Antibody mutations against a HORMA domain-containing protein

The binder covers a patch of helix, strand and loop on a HORMA domain-containing protein from Gammaproteobacteria, a surface where small polar residues lie alongside acidic and basic side chains.

Target sequence: MANRVIGQLRALAAKVATLFAELCEFQQRIWVVSIIKDAYTDTFIVNEGSFEVPMQWMHRKGYSAEMLARVDAMARSQVVQLEFGGQRHRLMRVK

Starting antibody Fv: VH: QVQLVQSGAEVKKPGSSVKVSCKASGYPFALYPLSWVRQAPGQGLEYLGIIKLLFDTTNYNEKFKGRVTITADKSTSTAYMELSSLRSEDTAVYYCARADVNEEGGVFTFKVWGQGTMVTVSS VL: DVVMTQSPLSLPVTLGQPASISCRSSQSLVDDDGYDALYWFQQRPGQSPRRLIYEASNRASGVPDRFSGSGSGTDFTLKISRVEAEDVGVYYCMQSVQTPPTFGQGTKLEIK

Backbone model:
């Protein structure tokens, strides 16, 4: 009786801890971005949490509504390549 | 809750050093740069420097170069600022602040500030 | 370094009346993406600075809509449409177009 009750409490505590981790899960996204122009490649991290609004970096670079929709839909580990302005932007969502 | 909690007030003699700590919580510490800014009594705000934790690089305001050292311990999510060769003019409240810039080195803003640490330098 | 000049340095205001604070920079604050790297902070008595306005004209999250920012290039203005008692404090502009980031001298807002 006491071991079963303790086991149920431990299972509930684990479930509550998992739920809190999911609720507190970082909602800001992180991309590794490569900008390729001719023979030049520049690679860096875009941390959404460093900006004021979602996808602010992409907005500031002039991404079209279609490009923004593609980036917004990226799953973790997905890679998207975009062409505009004579450049190629390769984005990998890492978080 | 995103928080920066600093060490307590210090009283120091001229010529000595002070080391102020800043413990971060509620966010991924290594993904955001952390800066130090001071405010002398009745004066404005003055930037000291920054540590970019992702690649462990530092940059200091040239005015304080050679006297200020900014470090961090990622295992404890704690940043430190050490100011050496203290003078009475260094009497100020010292703030840590999360510097919200991308790794591209873009525009700074300071969204989160510590509570401040009063450092008094007197003989 | 970029020099930031605020005026006035002391601003007594009657409760419920508008307030206006000017900030001028010694050089253009327009960044590589065409945005003004100009920020406004509020520091209430005994507290740490709090961000009010980013990129000259955008209110930070949780900032009342009575605060507004305007201007571009080298001339910027912070306005409070109707001053409330909680608005007492010192207001700073800051540029971050160049390292080191630099602040204005501060404008102390008081209720008269």
């Amino acid at each position: 009786m006491a071991n079963r009750v303790i086991g149920q409490l431990r299972a509930l505590a684990a479930k509550v801890a998992t739920l809190f981790a999911e609720l507190c899960e970082f909602q800001q996204r992180i991309w590794v971005v490569s900008i390729i122009k001719d023979a030049y490649t520049d690679t860096f991290i875009v941390n959404e949490g460093s900006f004021e609004v979602p996808m602010q970096w992409m907005h500031r670079k002039g991404y079209s509504a279609e490009m923004l929709a593609r980036v917004d839909a990226m799953a973790r580990s997905q890679v998207v390549q975009l062409e505009f302005g004579g450049q190629r932007h390769r984005l990998m969502r890492v978080k | 809750q995103v928080q920066l909690v600093q060490s307590g007030a210090e009283v120091k003699k001229p010529g000595s050093s002070v080391k102020v700590s800043c413990k971060a919580s509620g966010y991924p510490f290594a993904l955001y740069p952390l800066s130090w800014v001071r405010q002398a009594p009745g004066q404005g705000l003055e930037y000291l420097g920054i540590i970019k934790l992702l690649f462990d690089t530092t940059n200091y305001n040239e005015k304080f170069k050679g006297r200020v050292t900014i470090t961090a311990d990622k295992s404890t999510s704690t940043a430190y600022m050490e100011l050496s060769s203290l003078r009475s003019e260094d009497t100020a409240v010292y703030y840590c602040a999360r510097a919200d810039v991308n790794e591209e080195g873009g525009v700074f803003t300071f969204k989160v500030w510590g509570q401040g640490t009063m450092v008094t330098v007197s003989s | 370094d970029v020099v930031m000049t605020q005026s006035p340095l002391s601003l007594p205001v009657t409760l419920g009346q508008p307030a206006s604070i000017s900030c001028r920079s010694s050089q253009s604050l327009v960044d590589d993406d065409g945005y003004d790297a100009l920020y406004w902070f509020q520091q209430r008595p005994g507290q740490s600075p709090r961000r009010l306005i980013y990129e000259a004209s955008n209110r930070a999250s949780g900032v009342p809509d009575r605060f507004s920012g305007s201007g571009s290039g080298t001339d910027f203005t912070l306005k409070i449409s109707r001053v409330e008692a909680e608005d007492v404090g010192v207001y700073y502009c800051m540029q971050s177009v160049q390292t080191p980031p630099t602040f204005g001298q501060g404008t102390k807002l008081e209720i008269k």

The structures and binding effects described here are a prediction model's plausible guesses, and none has been measured. Antibody residues are marked heavy-chain or light-chain and numbered sequentially along each chain. Each candidate is compared with the parent sequence, meaning the best design so far.

Light-chain Tyr54, a framework residue, rests against target Glu52. Does mutating Tyr54 to Lys undermine what the parent sequence does well?

Prediction: Yes, it undermines binding severely. No reliable pose emerges, so there is no evidence that lysine pairs with the glutamate, despite their opposite charges.

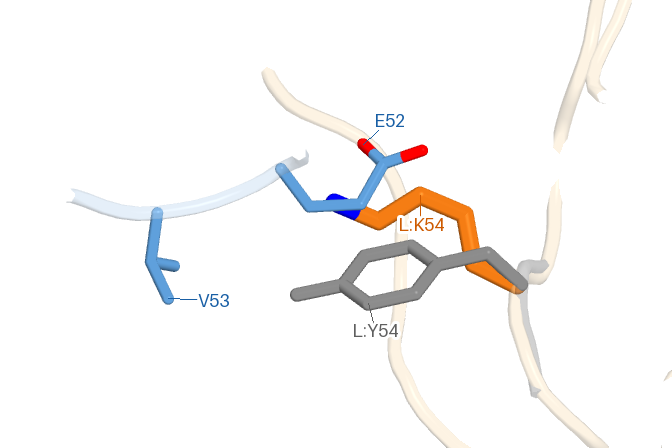
Light-chain Tyr54 (gray) to Lys (orange) is overlaid on the parent pose, with target Glu52 and Val53 in blue. Dashes in these pictures mark polar contacts in a single prediction; the discussion ignores those that don't recur across predictions.

Heavy-chain Asp100, in CDR-H3, lies against target Ser50. Can you tell whether Asp100 to Arg affects binding?

Prediction: It seems to, and binding weakens. The pose is uncertain, but a long, positive side chain may fit poorly where a short acid sat.

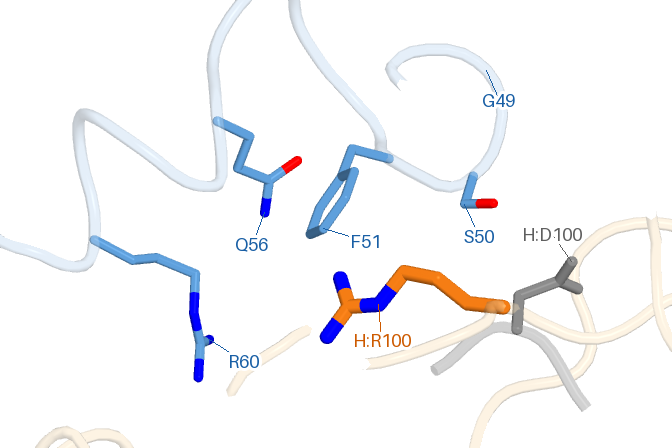
Heavy-chain Asp100 to Arg is shown with target Gly49, Ser50, Phe51, Gln56 and Arg60.

Assume light-chain Tyr54 to Ser is introduced, removing the ring that meets target Glu52. Is binding expected to drop?

Prediction: Yes, it is expected to drop sharply. The antibody cannot be placed reliably. Serine keeps a hydroxyl but presumably lacks the reach and packing surface of tyrosine.

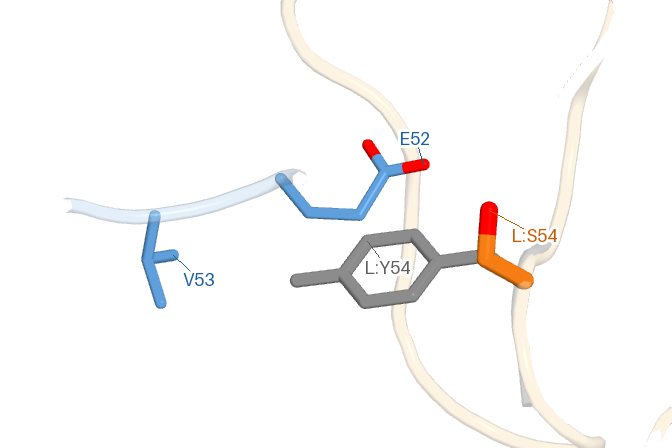
Light-chain Tyr54 to Ser is overlaid on the parent pose beside target Glu52 and Val53.

With light-chain Tyr54 to Asn, which trades the same ring beside target Glu52 for an amide, is binding tightened or loosened?

Prediction: Greatly loosened, by the look of it, again without a dependable pose. Three different polar replacements fare alike, suggesting that the ring itself matters.

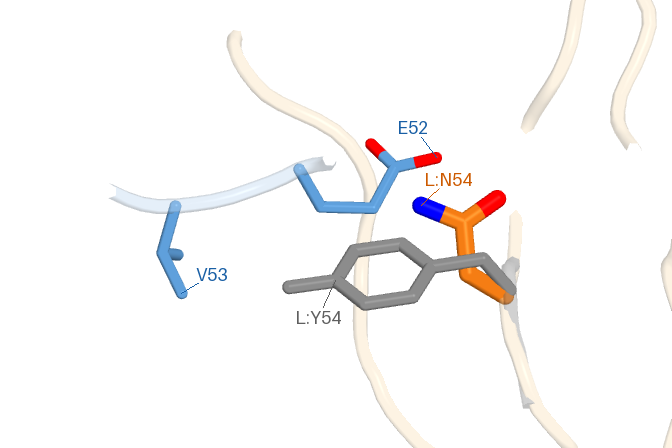
Light-chain Tyr54 to Asn appears on the parent pose with target Glu52 and Val53.

Light-chain Asp33, in CDR-L1, forms salt bridges with target Arg60 and Lys61 and also leans on that lysine. Does Asp33 to Phe undermine the interface?

Prediction: Yes, binding suffers. The new contacts are uncertain, but an uncharged ring cannot form either salt bridge, which probably explains the loss.

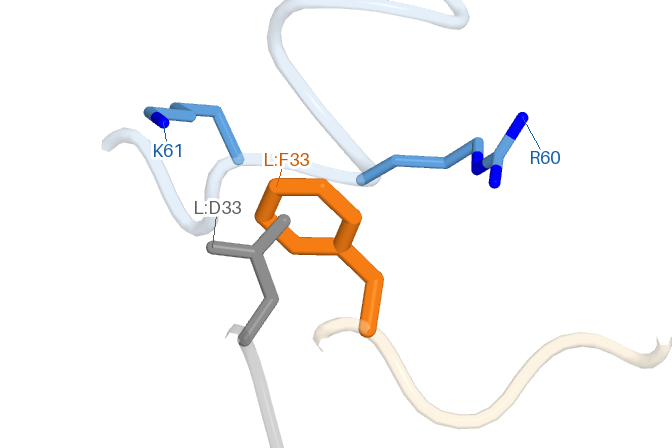
Light-chain Asp33 to Phe is shown with target Arg60 and Lys61.

Heavy-chain Val101, in CDR-H3, makes no consistent contact with the target. Does Val101 to Tyr affect binding?

Prediction: It seems to: binding improves, and this candidate becomes the parent sequence. The tyrosine only grazes target Ser50, too little to explain the gain.

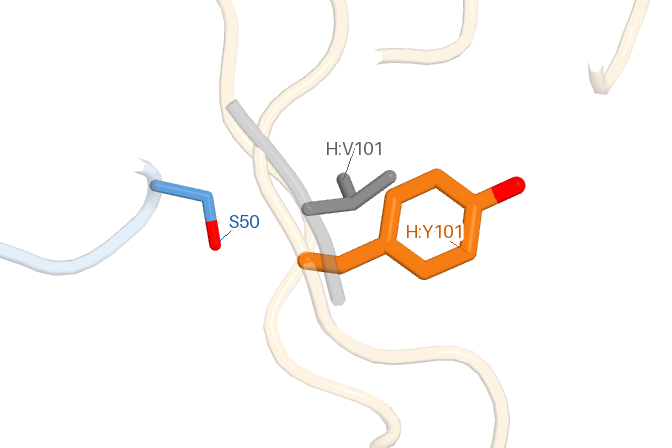
Heavy-chain Val101 to Tyr is shown with target Ser50.

Assume light-chain Asp33 to Gln replaces the acid that pairs with target Arg60 and Lys61. Is binding expected to drop?

Prediction: Yes, it is expected to fall. Glutamine hydrogen-bonds to target Arg60, but both salt bridges disappear. As with phenylalanine, the missing negative charge is the likely cause.

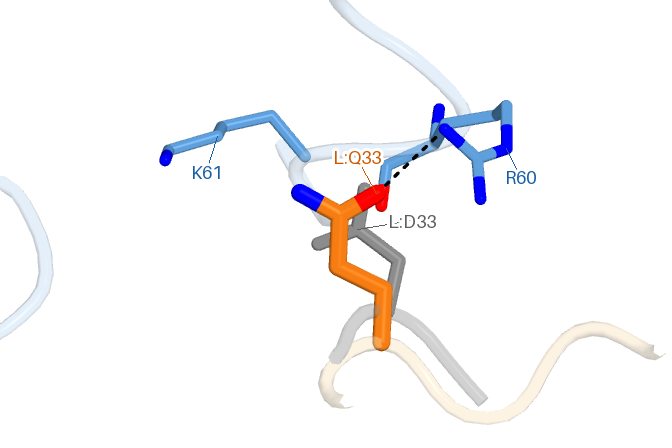
Light-chain Asp33 to Gln appears with target Arg60 and Lys61, the parent overlaid on the candidate's pose.

Heavy-chain Phe55, in CDR-H2, has no regular partner on the target. With Phe55 to Tyr, is binding tightened or loosened?

Prediction: Seemingly neither. The tyrosine meets target Leu12, while heavy-chain Ala30 and Leu31 reach target Leu19. These extra contacts bring no evident benefit, and the mutation is not kept.

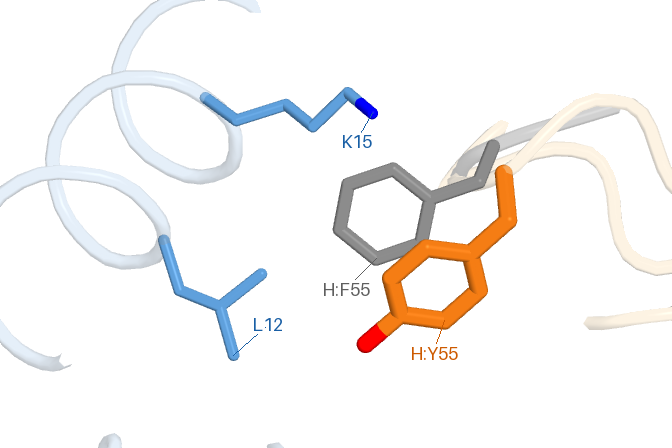
Heavy-chain Phe55 to Tyr appears with target Leu12 and Lys15, the parent overlaid on the candidate's pose.

Heavy-chain Gly105, in CDR-H3, makes no lasting contact with the target. Does Gly105 to Asn undermine what the parent sequence achieves?

Prediction: No, it builds on it, and the mutation is carried forward. Asparagine only brushes target Arg60, but heavy-chain Glu104 now rests against target Trp57, and heavy-chain Lys111 against target Glu52. Replacing a flexible glycine may steady the loop and position its neighbours.

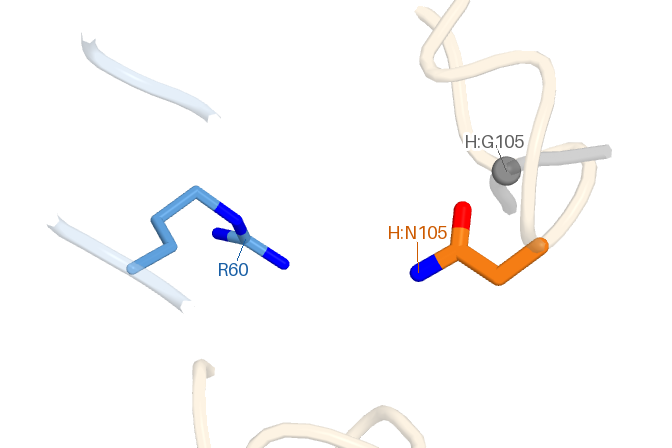
Heavy-chain Gly105 to Asn appears with target Arg60, the parent overlaid on the candidate's pose.

Heavy-chain Glu103, in CDR-H3, skims target Phe44 and Ile45. Can you tell whether Glu103 to Asp affects binding?

Prediction: It doesn't appear to, so the parent sequence stands. The shorter acid settles against both residues and hydrogen-bonds to the backbone of target Ile45. Heavy-chain Leu31 gains a backbone hydrogen bond to target Asn47, while heavy-chain Lys111 loses its packing against target Glu52. Either acid seems to suit this spot.

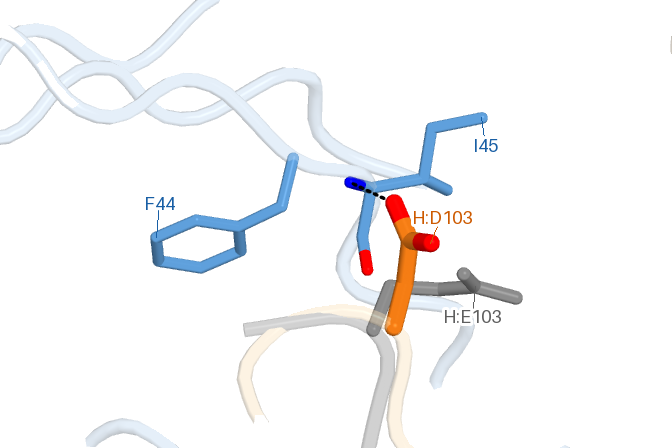
Heavy-chain Glu103 to Asp is shown with target Phe44 and Ile45.

Light-chain Ser61, in CDR-L2, just reaches target Glu52. Assuming Ser61 to Arg is introduced, is binding expected to drop?

Prediction: No, it is expected to stay level, and serine remains. Arginine makes the same faint contact and no salt bridge, so its charge apparently goes unused.

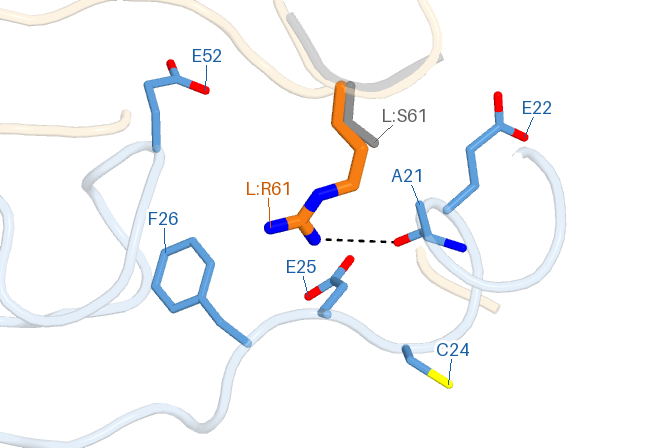
Light-chain Ser61 to Arg appears with target Glu22, Glu25, Phe26 and Glu52, the parent overlaid on the candidate's pose.

With heavy-chain Asp100 to Asn, which neutralizes the side chain lying against target Ser50, is binding tightened or loosened?

Prediction: Loosened, by the look of it. Asparagine keeps that contact and adds a hydrogen bond to target Glu52, which heavy-chain Lys111 no longer rests against. Since the shape hardly changes and arginine also fares poorly, negative charge probably matters here.

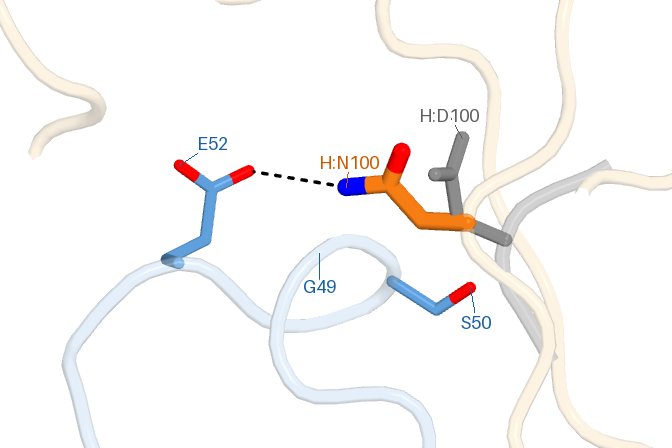
Heavy-chain Asp100 to Asn is shown with target Gly49, Ser50 and Glu52.

Heavy-chain Tyr32, in CDR-H1, lies across target Asn47, Gly49 and Ser50 and hydrogen-bonds to the asparagine. Does Tyr32 to Arg undermine binding?

Prediction: Yes, it does. Arginine forms a salt bridge with target Glu25 and touches target Gly49, hydrogen-bonding to its backbone. Heavy-chain Gln1 reaches target Glu22, heavy-chain Val2 and Tyr27 meet target Glu25, and heavy-chain Lys111 slips off target Glu52. The additions apparently cannot replace the ring's fit over target Asn47 and Ser50.

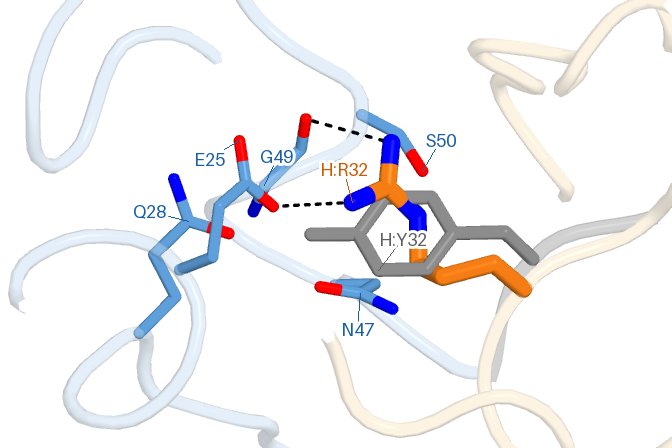
Heavy-chain Tyr32 to Arg appears with target Glu25, Gln28, Asn47, Gly49 and Ser50, the parent overlaid on the candidate's pose.

Heavy-chain Pro28, in CDR-H1, has no consistent target contact. Does Pro28 to Ala affect binding?

Prediction: It doesn't appear to, and proline stays. Alanine finds no partner either, so the position probably contributes little directly.

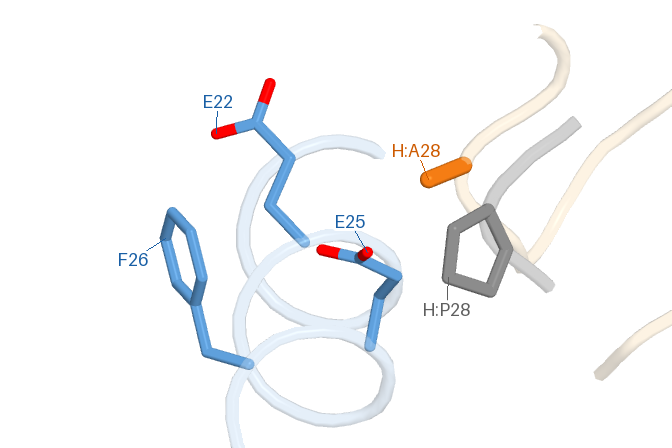
Heavy-chain Pro28 to Ala is shown with target Glu22, Glu25 and Phe26.

Heavy-chain Tyr101 lightly brushes target Ser50 and Phe51. Assume Tyr101 to Leu is introduced. Is binding expected to drop?

Prediction: No, it is expected to rise, and leucine enters the parent sequence. It only grazes target Ser50, and heavy-chain Lys111 loses its packing against target Glu52, so contacts do not explain the gain. An effect on loop shape is possible.

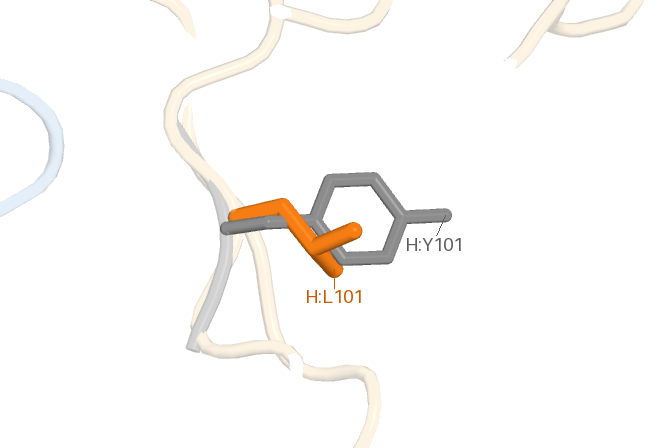
Heavy-chain Tyr101 to Leu is shown with no target residue near enough to draw.

In this parent sequence, heavy-chain Asp100 still sits against target Ser50. With Asp100 to Arg, is binding tightened or loosened?

Prediction: Much loosened, it seems, with no trustworthy pose. The altered loop still appears unable to accept a bulky positive residue in place of the acid.

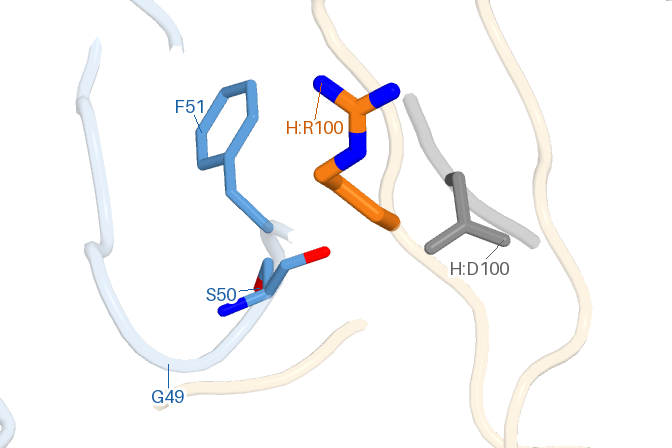
Heavy-chain Asp100 to Arg is shown with target Gly49, Ser50 and Phe51.

The best design overall differs from the start by heavy-chain Val101 to Leu and Gly105 to Asn. It is predicted to bind far better, with a confidently modelled interface.

Final sequence: VH: QVQLVQSGAEVKKPGSSVKVSCKASGYPFALYPLSWVRQAPGQGLEYLGIIKLLFDTTNYNEKFKGRVTITADKSTSTAYMELSSLRSEDTAVYYCARADLNEENGVFTFKVWGQGTMVTVSS VL: DVVMTQSPLSLPVTLGQPASISCRSSQSLVDDDGYDALYWFQQRPGQSPRRLIYEASNRASGVPDRFSGSGSGTDFTLKISRVEAEDVGVYYCMQSVQTPPTFGQGTKLEIK

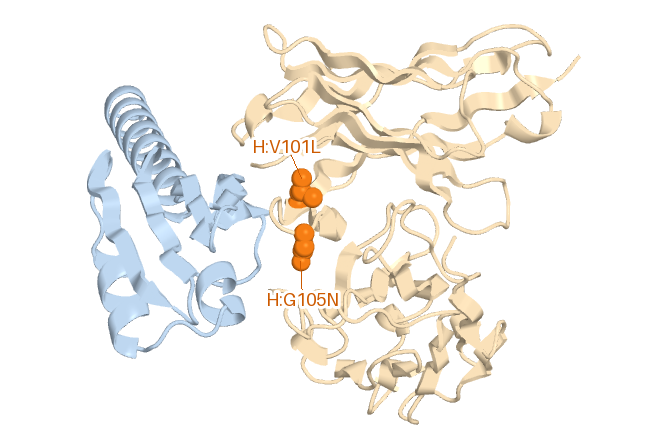
The final complex shows the target in pale blue, the binder in pale orange and side chains that differ from the start as orange spheres.

The predictions favor acids facing the target's basic pair. Light-chain Asp31, Asp33 and Glu55 form salt bridges with target Arg60, while light-chain Asp33 and heavy-chain Glu104 pair with target Lys61. Of these, only light-chain Asp33 is varied, and both neutral replacements lower predicted binding.

Along target Asn47 to Glu52, they favor the rings of heavy-chain Tyr32 and light-chain Tyr54, and the short acid of heavy-chain Asp100. Two unvaried basic residues also engage this stretch: heavy-chain Lys111 hydrogen-bonds to the backbone of target Gly49 and Phe51, and light-chain Arg51 pairs with target Glu52.

Within CDR-H3, they favor leucine over tyrosine over valine at heavy-chain position 101, and asparagine over glycine at 105, although both hardly meet the target. They argue against trading the two tyrosines for nonaromatic polar residues, removing the charge of light-chain Asp33 or heavy-chain Asp100, and assuming that extra contacts alone make a better binder.